# Swapping side chains on a minibinder for Delta(5)-3-ketosteroid isomerase

The starting design is a 64-residue, three-helix minibinder that lays its third helix across Delta(5)-3-ketosteroid isomerase from Sphingomonadales. The structures here are computed, and each outcome reflects a prediction about the interface, with no affinity measured.

Target sequence: MPELPEMAKGQLAGQAGALPAEHIRDVFVRYTELFSDCDDDGVAALYAEDAVLRDPVTGPAVQGRQAIRDWYQMAFDAMDCPMDMRLEGAVRVAGNLAAAALVVRTHSNGQPLRVDTLDVMQFNDDGLIAAMDAYFGPSNYHMD

Starting binder: MTLSEMEKILEEVIEKHPDASKDEIKELVKERLIEEKGLDKDDIVQESFFHSAFDFIYVMYKNR

This is the structural model for those sequences.
């Protein structure tokens, strides 16, 4: 890792002992692959046993790995699979917190659909997702 | 149930209630899904799913 510039050392001191950023980025990459394959068991395995999901962030919380798995199952059963979910830009990592822009491409009634989200994840010390908030609303849907 | 089935129910509800608000339409669609598609109103997972799915199909309908 390159040495931090002096001015940043004080600002970032509270992030000492965090998970490797490479692990966090890898979880986002694996999430996109598993989501694209509509692999509900695989996606749920990224989550802690006591994790919380809000998807979208304005909706009710889904508590626990099993309930989260069931939520993804319902979502994937409702959609045309496989989908194409990809990272848009770099994952932003701050300690055990991270956020990434994602683009999901799929179809509804044969028409292309794109949804742009920002997924915010908190990780526990074991490297599992402890909390996931997906930011998107009506303005993030594109039908062309 | 699929998003296409939910979209059909949404279309029918809107046609029958042209003056209903989005919130009123949402409740009517939920009632139809409970009655016709087996949505369990007491299951938090299904409630969260319905919340997300309704916003999705509503956007799809408005862009037609």
């Amino acid at each position: 890792m390159p040495e931090l510039p002096e001015m940043a050392k004080g600002q970032l001191a509270g992030q000492a002992g965090a998970l490797p950023a490479e692990h966090i980025r890898d979880v986002f990459v694996r999430y996109t692959e598993l989501f694209s394959d509509c692999d509900d068991d695989g996606v749920a395995a990224l989550y802690a046993e006591d994790a919380v999901l809000r998807d979208p962030v304005t909706g009710p919380a889904v508590q626990g790995r099993q309930a989260i798995r069931d939520w993804y199952q319902m979502a994937f059963d409702a959609m045309d699979c496989p989908m194409d979910m990809r990272l848009e830009g770099a994952v932003r990592v701050a300690g055990n917190l991270a956020a990434a822009a994602l683009v999901v491409r799929t179809h509804s009634n044969g028409q292309p659909l794109r949804v742009d989200t920002l997924d915010v994840m908190q990780f526990n010390d074991d490297g599992l997702i402890a909390a996931m908030d997906a930011y998107f609303g009506p303005s993030n849907y594109h039908m062309d | 149930m699929t998003l296409s089935e939910m979209e059909k129910i949404l279309e029918e509800v809107i046609e029958k209630h042209p003056d209903a608000s989005k919130d009123e339409i949402k409740e009517l669609v939920k009632e139809r899904l409970i009655e016709e598609k087996g949505l369990d109103k007491d299951d938090i997972v299904q409630e969260s799913f319905f919340h997300s799915a309704f916003d999705f199909i509503y956007v799809m309908y408005k862009n037609r």

Early in helix 3, binder V45, Q46 and F49 rest on the target helix spanning A67 to A78. Binder S48 hydrogen-bonds to target W71 and, with binder H51, meets the target loop around P60. Further along, binder F56, V59 and M60 cover target S108, L113, P138, Y141 and M143. From helix 1, binder L3 sits against target A78, while binder S4 and E7 hydrogen-bond to target N109.

Each mutant is built on and compared with the template, meaning the best design so far. Swaps always refer to binder residues.

## 1. E7K/F49P

E7K/F49P ranks lower than the starting design. Binder E7 normally hydrogen-bonds to target S108 and N109, and F49 lies against target M74, A75 and A78, but the mutant cannot be placed reliably. Proline may disrupt helix 3 as well as removing the ring, though its effect cannot be separated from the charge reversal.

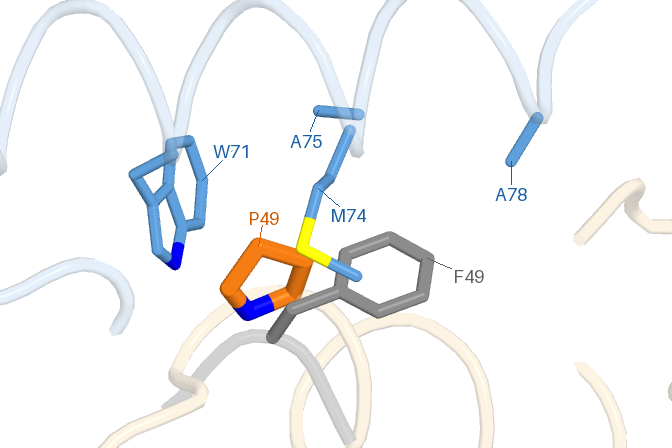
F49P laid onto the earlier pose, with the old side chain gray, the new one orange and target W71, M74, A75 and A78 blue. Each close-up shows one of several predicted models, with close polar atoms joined by dashes; the text counts only contacts that most of the models share.

## 2. L33N

L33N is predicted to be harmful. This helix 2 leucine has no consistent contact with the target, so contacts don't explain why the binding mode becomes uncertain. A polar asparagine may weaken the binder's own hydrophobic packing.

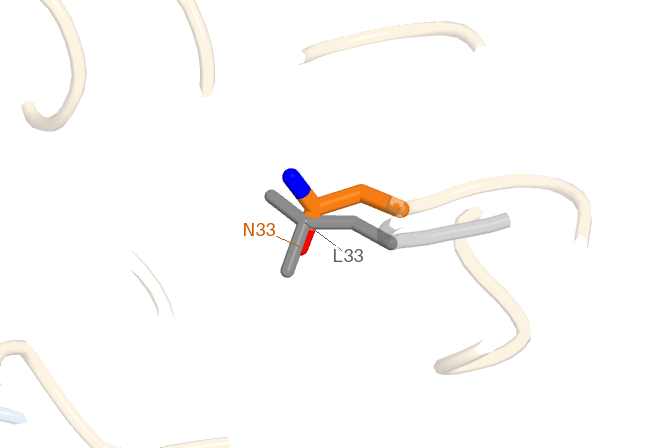
L33N, with no target residue near enough to draw.

## 3. M60L

M60L is predicted to be harmless, with no gain to carry forward. Leucine keeps methionine's contacts with target L113 and M143 and gives up target S108, suggesting that the hydrophobic partners matter more here.

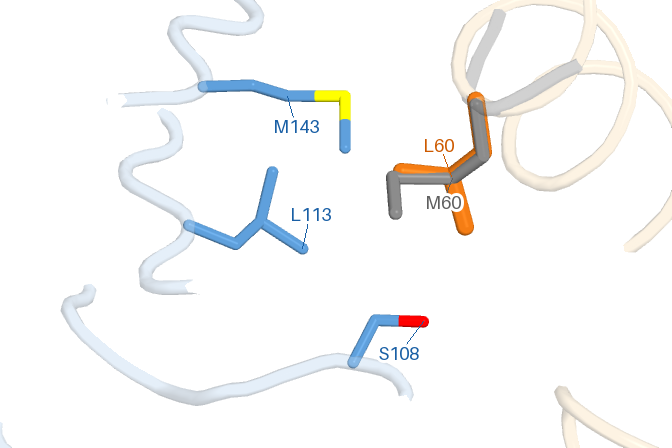
M60L beside target S108, L113 and M143.

## 4. V59F

With V59F the ranking is essentially unchanged, and the template keeps valine. The side chain still meets target Y141 but trades target P138 for M143. This end of helix 3 seems to have room for a larger hydrophobic group without profiting from it.

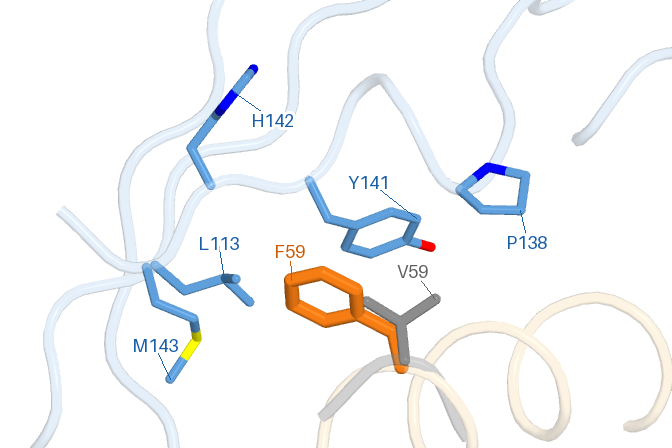
V59F near target P138, Y141 and M143.

## 5. F49Y

F49Y is a poorer predicted binder. Phenylalanine faces nonpolar target M74, A75 and A78, and adding just a hydroxyl leaves the model unsure where the binder sits. That surface may lack the space or the hydrogen-bond partner a hydroxyl needs.

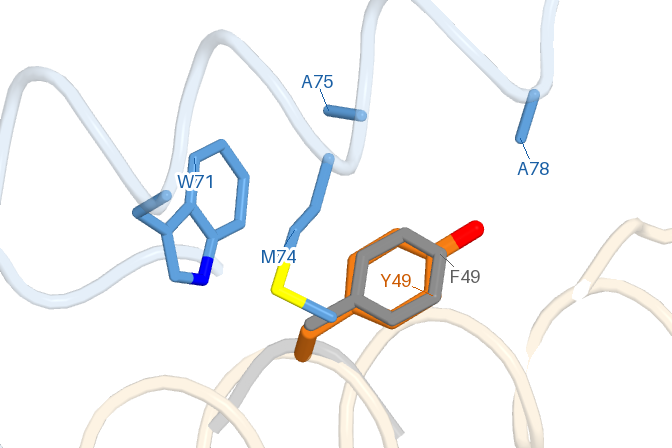
F49Y with target W71, M74, A75 and A78.

## 6. E7A/I44A

E7A/I44A ranks about level with the template and is not kept. Binder E7's hydrogen bonds to target S108 and N109 disappear, as does I44's glancing contact with target A61. Both side chains look dispensable here, perhaps because exposed hydrogen bonds offer little over bonds to water and the isoleucine is hardly engaged.

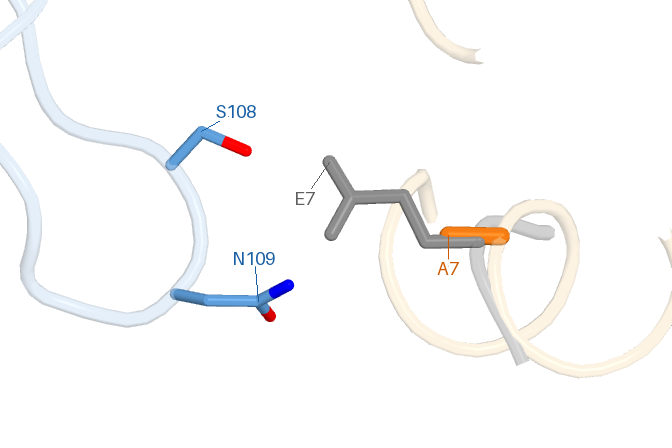
E7A beside target S108 and N109.

## 7. L3Q

By the model, L3Q is less likely to bind. Leucine nestles against target A78, and their backbones share a hydrogen bond; with glutamine, no dependable arrangement emerges. Glutamine has the same backbone groups, so the likelier problem is a polar side chain where a nonpolar one fits.

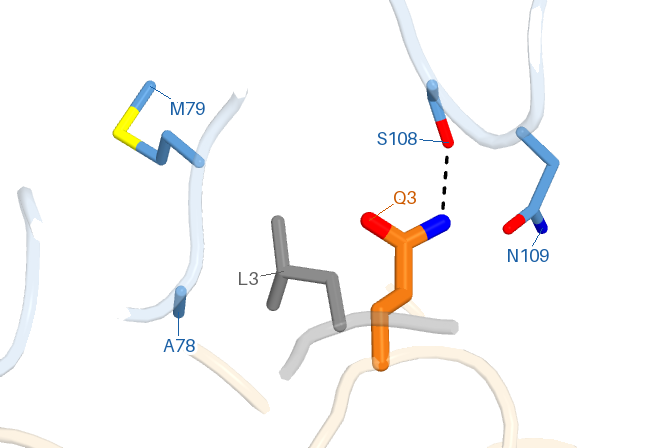
L3Q near target A78, M79, S108 and N109.

## 8. F49L

The modelled interface deteriorates with F49L. The placement is too uncertain to say whether leucine keeps the ring's contacts with target M74, A75 and A78. Hydrophobicity alone appears insufficient, and phenylalanine's reach and flat shape may matter too.

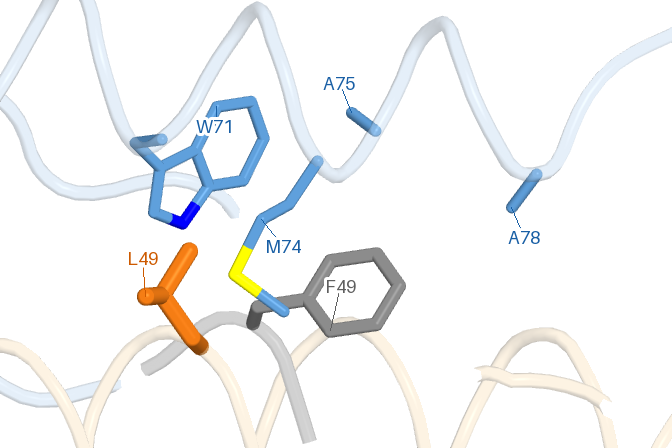
F49L with target W71, M74, A75 and A78.

## 9. F49K/F56V

F49K/F56V ranks below the template. Lysine brings a charge to the position facing target M74, A75 and A78, while valine shortens the side chain covering target S108, L113 and Y141. Either swap could explain why the mutant finds no convincing fit.

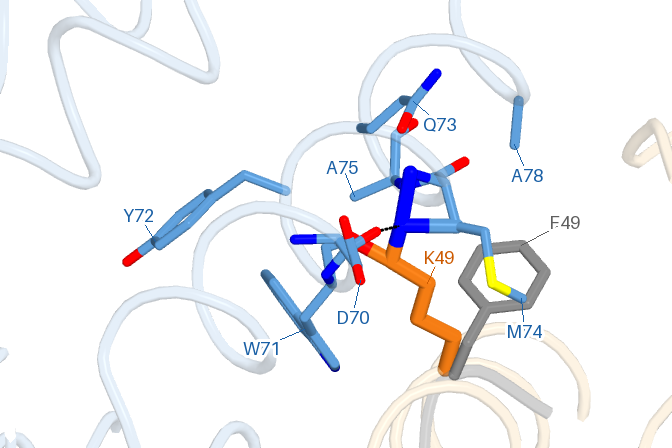
F49K along target residues including W71, M74, A75 and A78.

## 10. D55E

D55E is predicted to be helpful, and this mutant becomes the template. Neither aspartate nor glutamate at binder position 55 holds a steady contact with the target. Elsewhere, binder S48 gains a hydrogen bond to the backbone of target P60. The benefit may be indirect, since glutamate favors helices more than aspartate does and could steady helix 3.

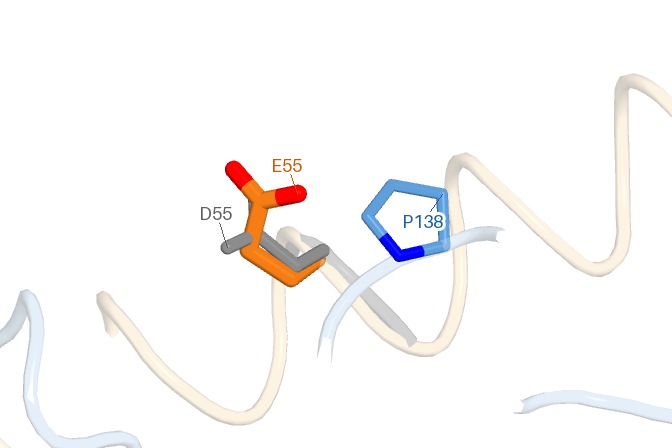
Binder D55E with target P138.

## 11. M1Q/S4A

M1Q/S4A is a poorer predicted binder than the new template. Binder M1 grazes target D77 and A78, and glutamine merely extends that light touch to target M79 and D80. Alanine removes S4's hydrogen bond to target N109. The bonds from binder L3 to target A78 and binder E7 to target S108 also vanish, suggesting that one or both swaps loosen the seating of helix 1.

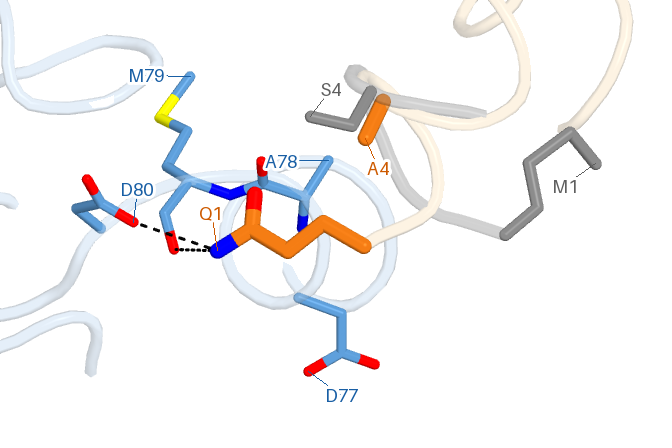
M1Q/S4A near target D77, A78, M79 and D80, with the old binder laid onto the new pose.

## 12. L3Y/V59L

L3Y/V59L ranks far lower. In the template, L3 meets target A78 and V59 meets target P138 and Y141; the mutant's contacts cannot be trusted. A bulky tyrosine is the more plausible culprit, given that position 59 accepts phenylalanine in mutant 4, but neither swap is tested alone.

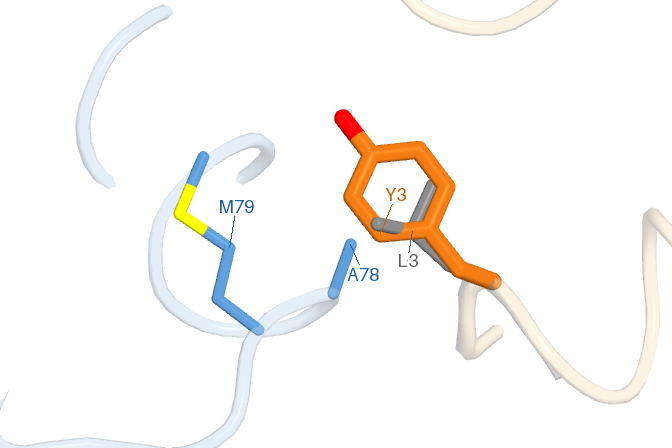
L3Y beside target A78 and M79.

## 13. F56Y/M60Q

With F56Y/M60Q, the modelled interface deteriorates sharply. Both swaps add polar groups where the binder covers target S108, L113, Y141 and M143, and the complex loses its well-defined geometry. Burying those groups on a largely hydrophobic patch is probably costly, though the share of each is unknown.

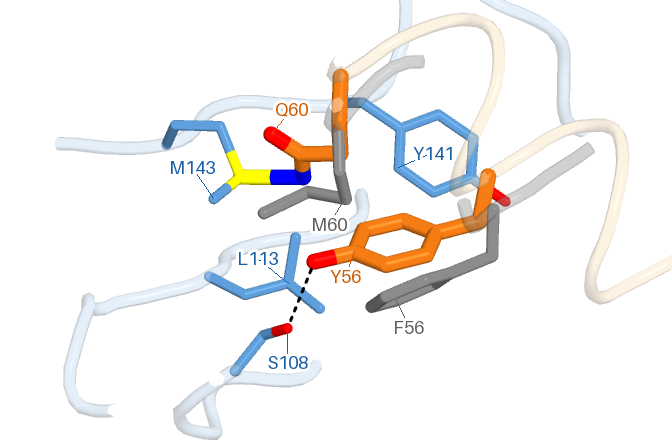
F56Y/M60Q with target S108, L113, Y141 and M143.

## 14. F49L

F49L, now on the D55E template, is much less likely to bind, by the model. Once again, removing the ring from target M74, A75 and A78 leaves the binder's position unresolved. Whatever D55E contributes, it apparently cannot make up for that packing.

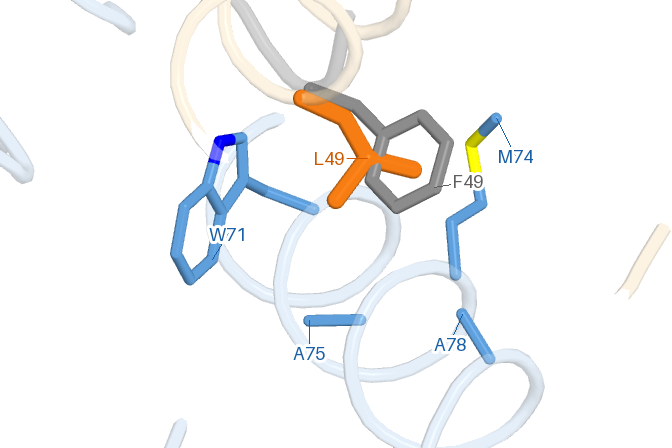
F49L near target W71, M74, A75 and A78.

## 15. S52W/R64T

S52W/R64T is a far better predicted binder, and both swaps enter the template. Binder S52 hydrogen-bonds to the backbone of target D55, whereas tryptophan presses against target P56, W71, A75 and M79. Binder H51 also gains a hydrogen bond to target T58. At the C terminus, R64 only brushes target N109, and threonine makes no lasting contact.

The large indole plausibly fills hydrophobic space between the target's loop and helix that serine cannot. That makes S52W the likely driver, although no mutant separates it from R64T.

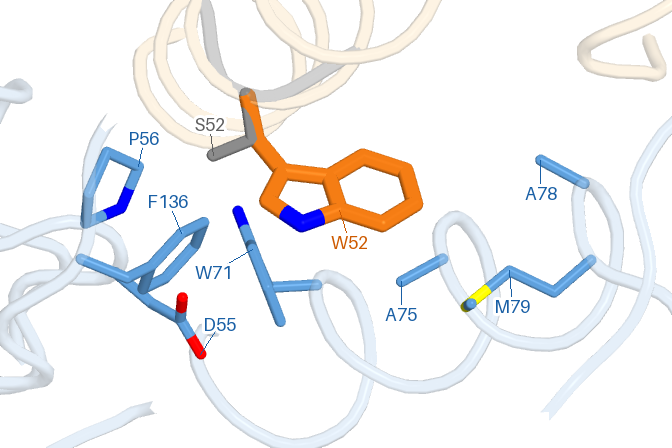
S52W among target D55, P56, W71, A75 and M79.

## 16. I44S/S48A

The modelled interface improves with I44S/S48A, and the pair is carried forward. Binder I44, which by now leans on target P60, gives way to a serine with no regular partner. Alanine at 48 stays on target P60 but cannot hydrogen-bond to target W71. Binder H51's bond to target T58 and binder M60's contact with target S108 go too.

These losses don't explain the gain. Alanine's helix preference, or its nonpolar fit against proline, may help, but the serine could also contribute.

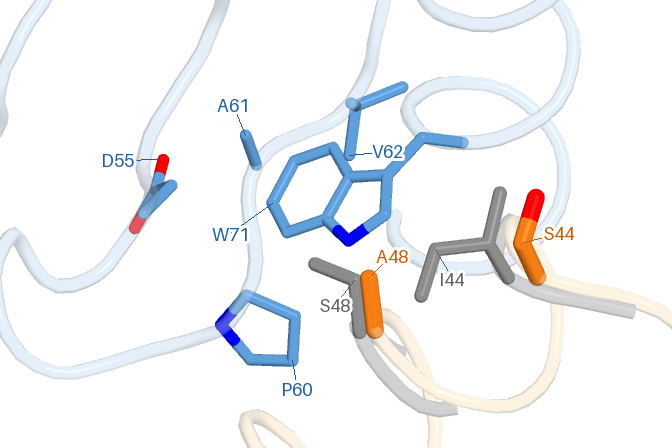
I44S/S48A near target P60, A61, V62 and W71.

## 17. H51F/F56L

H51F/F56L is predicted to be harmful, so the template stands. Phenylalanine at 51 keeps histidine's contacts with target P56, G59 and P60 and adds target T58. Leucine at 56 keeps target Y141 but loses target L113, and binder M60 also leaves L113 while regaining target S108. Uncovering that leucine may be the cost, though losing the polar histidine could matter as well.

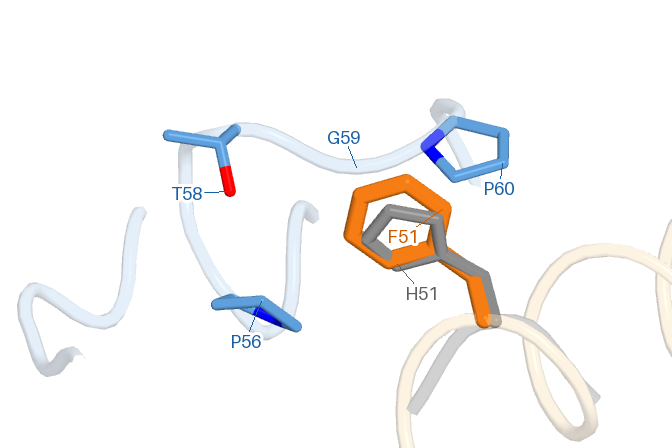
H51F against target P56, T58, G59 and P60.

## The final design and what this target wants

The best design is mutant 16, carrying I44S/S48A/S52W/D55E/R64T. It ranks far higher than the start, and its interface is predicted with confidence.

Final binder: MTLSEMEKILEEVIEKHPDASKDEIKELVKERLIEEKGLDKDDSVQEAFFHWAFEFIYVMYKNT

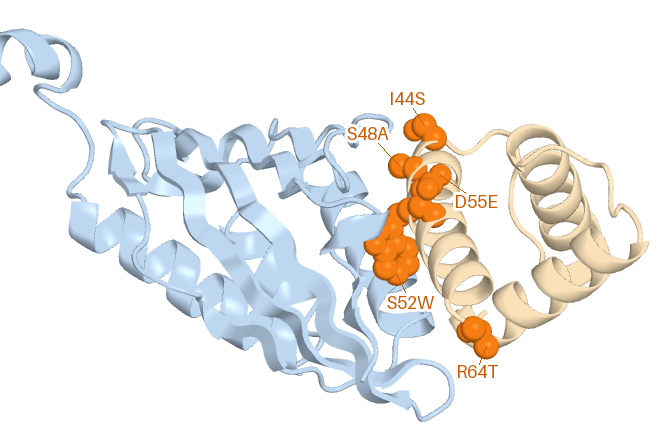
The whole final complex, with the target pale blue, the binder pale orange and side chains that differ from the start as orange spheres.

The predictions favor a helix with a well-fitted hydrophobic face. At its center, they prefer phenylalanine at binder 49 against target M74, A75 and A78 and, judging from a paired swap, tryptophan at 52 against target P56, W71, A75 and M79. A small residue at binder 48 and histidine at 51 meet the target's P60 loop, while glutamate is preferred to aspartate at binder 55. Binder V45 and Q46 also line the interface but are untested.

Toward the helix's end, the favored designs keep target L113, Y141 and M143 covered with nonpolar side chains: phenylalanine at binder 56, valine or phenylalanine at 59, and methionine or leucine at 60. On helix 1, they retain binder L3 against target A78 and binder S4 bonded to target N109.

The predictions argue against replacing binder F49, even conservatively, against polar residues at binder 3 or 33, and against making 56 and 60 more polar together. Several side-chain hydrogen bonds can be lost with no net predicted penalty, so close nonpolar packing appears to be the first priority on this surface.